The starting design is a 126-residue nanobody modelled against a bacterial XRE family transcriptional regulator. All structures and binding effects described here are computed predictions, not measurements.

Target: MAVTYNRDQIRAALAITDPAVSSFLDLQTGNVVSITEGDQSPANQELSVLIMKSYGDRFRYIPGGNPAADDAAVSAWLENEGLT

Starting nanobody: QVQLVESGGGLVQPGGSLRLSCAASGFTFSKYWMNWVRQPPGKGLEWVSGINGDGSLKTYADSVEGRFTIIRDNDKKMVYLQMTSLKTEDTAVYYCAKDITSLARLLGSGDPSESEGQGTQVTVSS

Residues are numbered sequentially along each chain, without an antibody scheme. The binder's Trp33, Trp47 and Leu57 lie against a helical stretch of the target running from Gln45 to Lys53. In its third binding loop, CDR3, Ile100 sits between that helix and the target's strand residue Ile35, while later loop residues meet the target's aromatic Phe24, Tyr55 and Tyr61.

## Leucine at 52

With asparagine 52 changed to leucine, the predicted interface becomes neither stronger nor weaker. This CDR2 position trades a hydrogen bond to the target's Gln45 for nonpolar contact with it, and the binder's Leu103 leaves target Met52. The starting design stays.

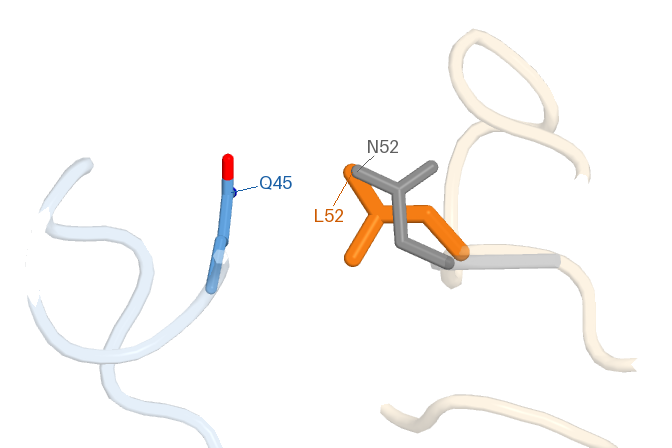
Asparagine 52 to leucine beside Gln45, with the old side chain gray, the new one orange and the target blue. The close-ups each come from a single predicted structure, whose polar contacts are dashed; the text counts only contacts that most of the models share.

## Glycine at 101, phenylalanine at 102

Consider threonine 101 to glycine with serine 102 to phenylalanine: predicted affinity is about unchanged. Glycine gives up threonine's hydrogen bond to target Ser22, and neither side chain at 102 finds a lasting partner. The pair is not kept.

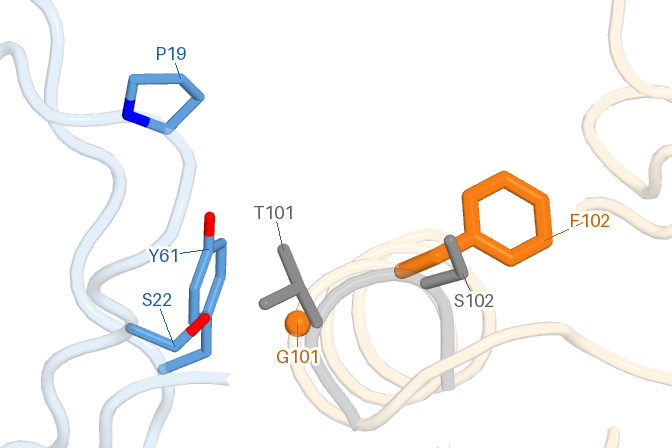
Threonine 101 to glycine and serine 102 to phenylalanine, with target Pro19, Ser22 and Tyr61.

## Tyrosine at 52, arginine at 100

For the binder carrying asparagine 52 to tyrosine and isoleucine 100 to arginine, modelled association is disfavored relative to the start. The variant cannot be placed reliably on the target, so its contacts are unknown. A charged arginine may suit the space by target Ile35 and Met52 poorly, but the bulky tyrosine could also be responsible. Both are dropped.

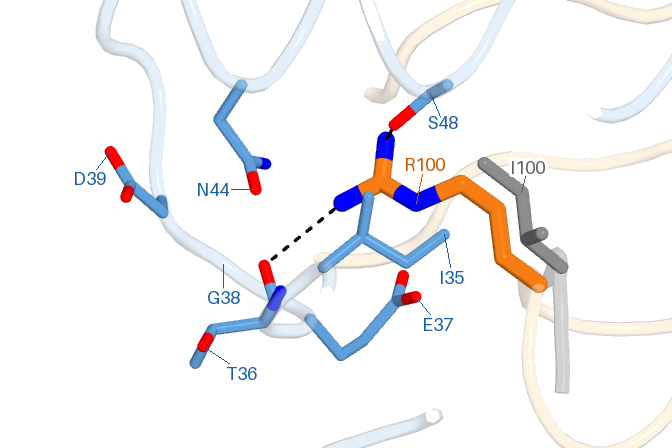
Isoleucine 100 to arginine, with target residues including Ile35, Glu37 and Ser48.

## Asparagine at 100, leucine at 105

Isoleucine 100 to asparagine with arginine 105 to leucine is predicted to be a neutral change. The binder shifts: Asn100 hydrogen-bonds to target Gln45 instead of reaching Ile35, and the binder's Trp33 exchanges Ser48 and Met52 for Gln45. Leu105 rests on target Tyr61, as arginine does. The new arrangement seems to offset what it loses, and is not adopted.

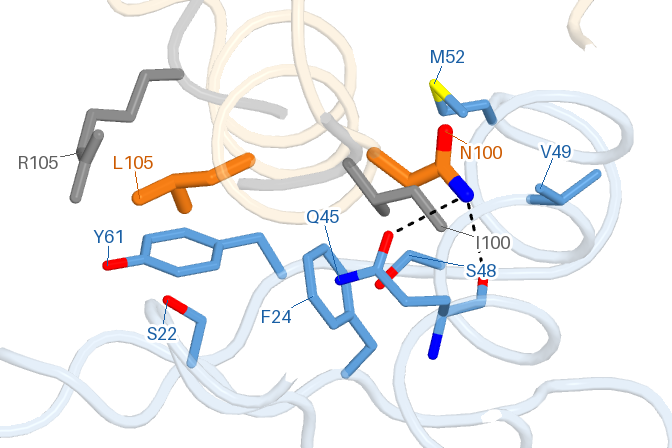
Isoleucine 100 to asparagine and arginine 105 to leucine near target Gln45, Met52 and Tyr61, with the old binder overlaid on the new pose.

## Isoleucine at 33

Versus the starting design, tryptophan 33 to isoleucine is predicted to bind worse. The broad CDR1 ring covers Ser48, Val49 and Met52 on the target helix, whereas isoleucine only grazes the surface. Being hydrophobic is apparently not enough here, and tryptophan stays.

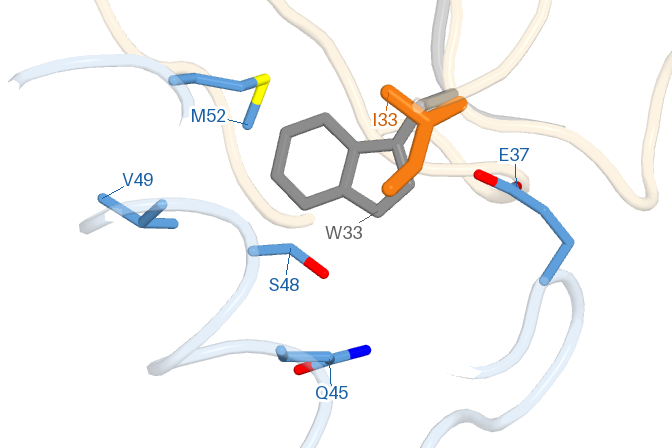
Tryptophan 33 to isoleucine, with target Ser48, Val49 and Met52.

## Glycine at 52

Asparagine 52 to glycine likely leaves modelled complex formation unaffected. The hydrogen bond to target Gln45 disappears, while the binder's Ile100 gains packing against target Glu37. That bond looks dispensable, but glycine offers no advantage and is set aside.

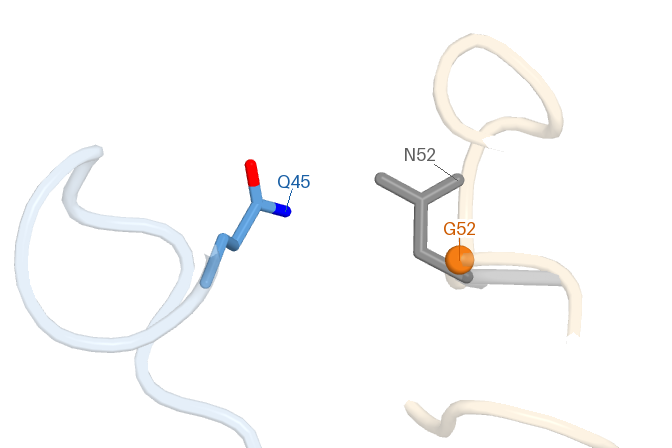
Asparagine 52 to glycine beside target Gln45.

## Tyrosine at 33

With tryptophan 33 changed to tyrosine, the computed interface becomes weaker. Tyrosine keeps target Met52 but loses Ser48 and Val49. Together with the isoleucine variant, this suggests that the breadth of tryptophan's fused rings matters, and Trp33 remains.

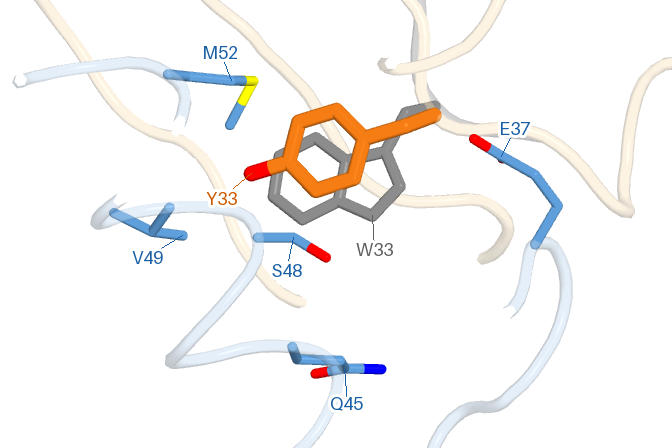
Tryptophan 33 to tyrosine, with target Ser48, Val49 and Met52.

## Asparagine at 99

Consider aspartate 99 to asparagine: expected affinity is neither raised nor lowered. The replacement removes a negative charge near the target's negative Glu37 while preserving contact. Any repulsion there seems to cost little, so aspartate stays.

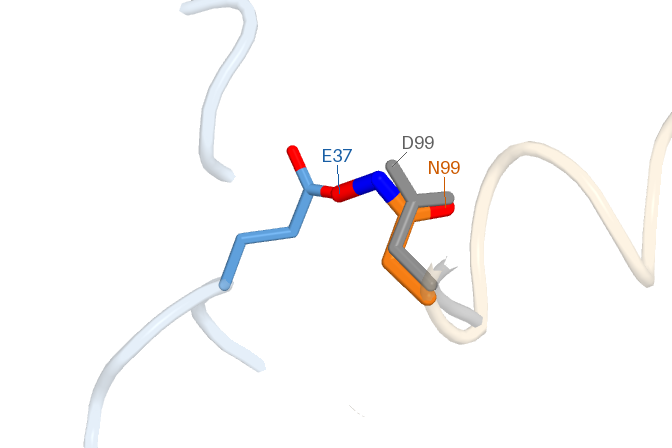
Aspartate 99 to asparagine beside target Glu37.

## Valine at 108

For the binder carrying glycine 108 to valine, predicted association is on par with the start. Valine lets this CDR3 position rest against target Tyr55, which glycine hardly reaches, and the binder's Asp62 gains a salt bridge to target Lys53. Why these additions bring no benefit is unclear, and valine is not kept.

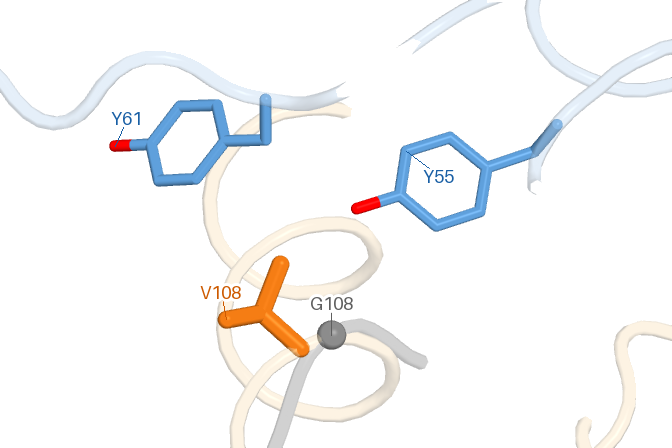
Glycine 108 to valine, with target Tyr55 and Tyr61.

## Aspartate at 108

Glycine 108 to aspartate is predicted to make a better binder. Aspartate both lies against target Tyr55 and hydrogen-bonds to it, although the binder's Ala104 loses target Phe24. Since valine supplies packing without a gain, the hydrogen bond is the likely difference. This becomes the best design so far.

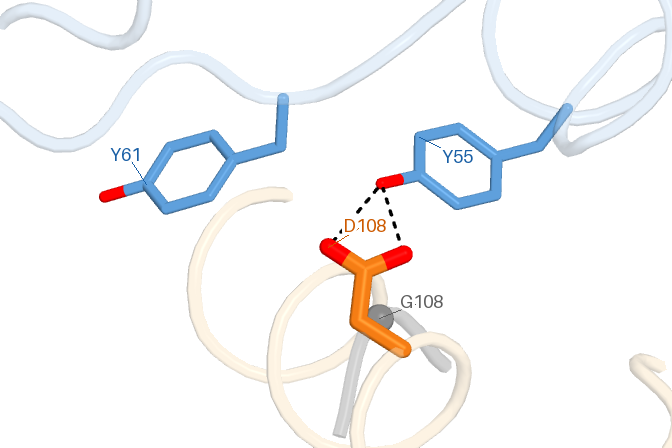
Glycine 108 to aspartate, with target Tyr55 and Tyr61.

## Leucine at 100

Versus the best design so far, isoleucine 100 to leucine is expected to bind about equally well. Leucine branches farther from the backbone and adds target Phe24 and Ile51 to the existing contacts, but the binder's Leu103 loses target Met52. These effects may cancel, and the variant is set aside.

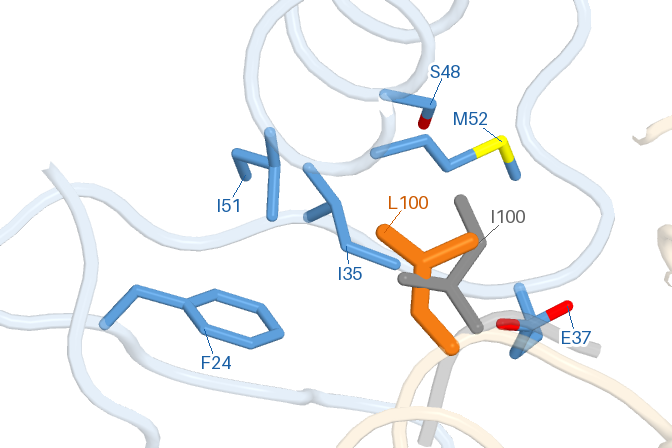
Isoleucine 100 to leucine among target Phe24, Ile35, Ile51 and Met52.

## Alanine at 101

Threonine 101 to alanine likely favors complex formation in the model. In the best design so far, Thr101 hydrogen-bonds to target Ser22 and, through its backbone, to Glu37. Alanine keeps only the contact with target Tyr61.

Meanwhile, the binder's Lys31 meets target Glu37 and forms a backbone-to-backbone hydrogen bond with Gly38. Its neighbor Trp33 swaps a hydrogen bond to target Gln45 for a backbone one to Glu37. The smaller residue may let CDR1 settle more favorably, though glycine, paired earlier with Phe102, brings no such gain. Ala101 is carried forward with Asp108.

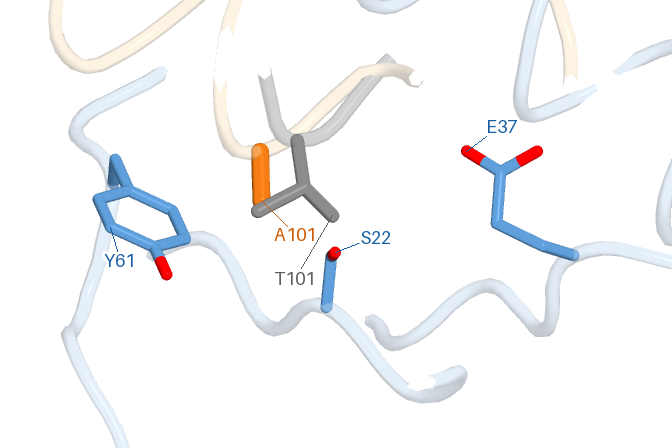
Threonine 101 to alanine, with target Ser22, Glu37 and Tyr61.

## Phenylalanine at 100

With isoleucine 100 changed to phenylalanine, the predicted interface weakens. The ring retains isoleucine's partners, now including target Phe24, and also presses on Glu37. However, the binder's Trp33 loses target Val49, and its Leu103 loses Met52. The extra bulk may push these neighbors off the helix, and the variant is dropped.

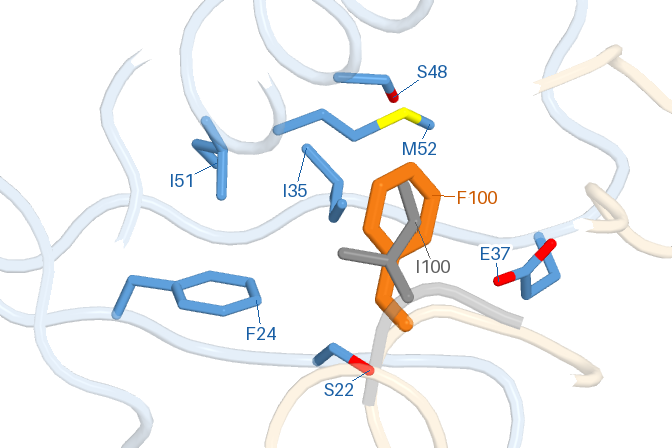
Isoleucine 100 to phenylalanine among target Phe24, Ile35, Glu37 and Met52.

## Serine at 52, glycine at 109

Consider asparagine 52 to serine with serine 109 to glycine: predicted affinity falls below the best design so far. Ser52 loses the hydrogen bond to target Gln45, and position 109 has no consistent contact either way. Earlier variants shed that bond harmlessly, so the contacts do not explain the decline. Neither replacement is kept.

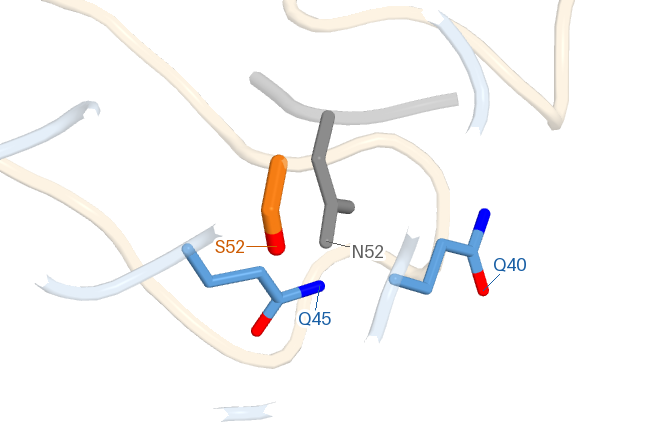
Asparagine 52 to serine, with target Gln40 and Gln45.

## Leucine at 54

Aspartate 54 to leucine is probably neutral for computed binding. Leucine extends from CDR2 onto the target's loop residue Gln40, which aspartate only brushes. Nonpolar contact with this polar residue seems to add little, so aspartate stays.

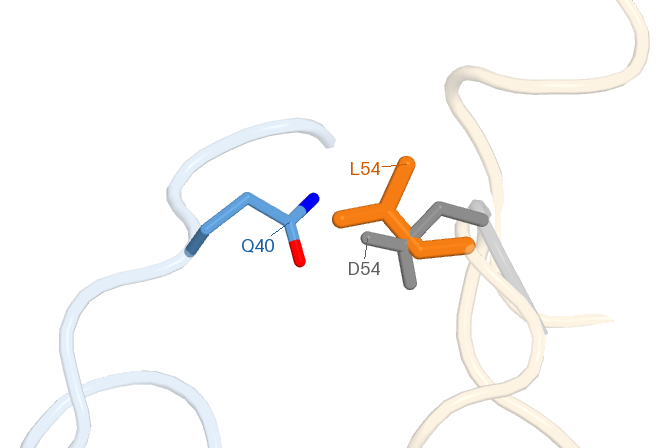
Aspartate 54 to leucine beside target Gln40.

## Aspartate at 35, leucine at 100

Versus the best design so far, asparagine 35 to aspartate with isoleucine 100 to leucine is predicted to bind better. Asp35, near the binder's Trp33, turns a glancing contact with target Met52 into a steady one, and Leu100 adds target Ile51. The charge of the binder's Asp99 no longer sits close to target Glu37, while Leu103 loses Met52.

Leucine alone is neutral in the earlier Thr101 background, and Asp35 is never tested alone, so the gain belongs to the pair. Both are kept.

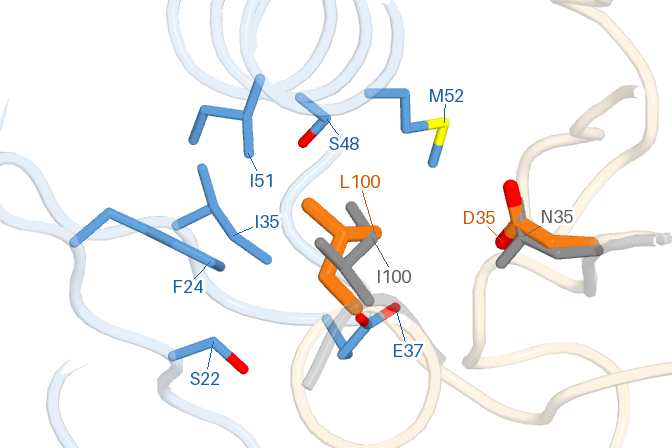
Asparagine 35 to aspartate and isoleucine 100 to leucine, with target Phe24, Ile35, Ile51 and Met52.

## The final design

The best design overall: QVQLVESGGGLVQPGGSLRLSCAASGFTFSKYWMDWVRQPPGKGLEWVSGINGDGSLKTYADSVEGRFTIIRDNDKKMVYLQMTSLKTEDTAVYYCAKDLASLARLLDSGDPSESEGQGTQVTVSS

It carries Asp35, Leu100, Ala101 and Asp108, has a confidently modelled interface, and is predicted to be far better than the start.

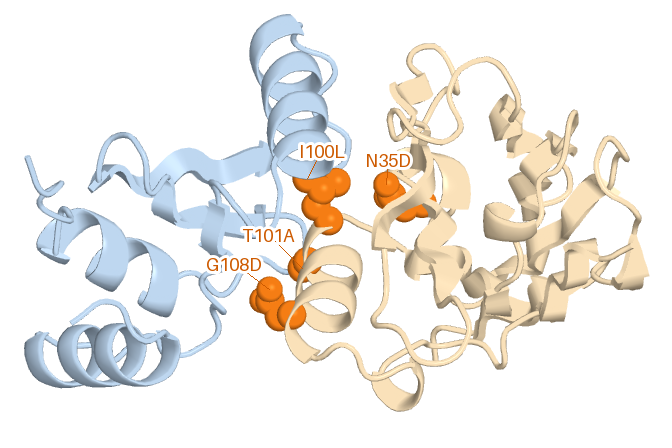
The final complex, with the target pale blue, the binder pale orange and side chains that differ from the start as orange spheres.

## What this target wants

The predictions favor broad nonpolar coverage of the target helix around Ser48, Val49 and Met52. That means tryptophan at binder position 33, with the untested Trp47 and Leu57 alongside, and a branched hydrophobic residue at 100, best as leucine paired with Asp35. They also favor a small alanine at 101 against target Tyr61, and an aspartate at 108 that can hydrogen-bond to target Tyr55.

They disfavor shrinking Trp33 or placing phenylalanine at 100, as well as the pairs Tyr52 with Arg100 and Ser52 with Gly109. Simply adding hydrophobic contact at binder positions 52, 54 or 108 brings no predicted gain.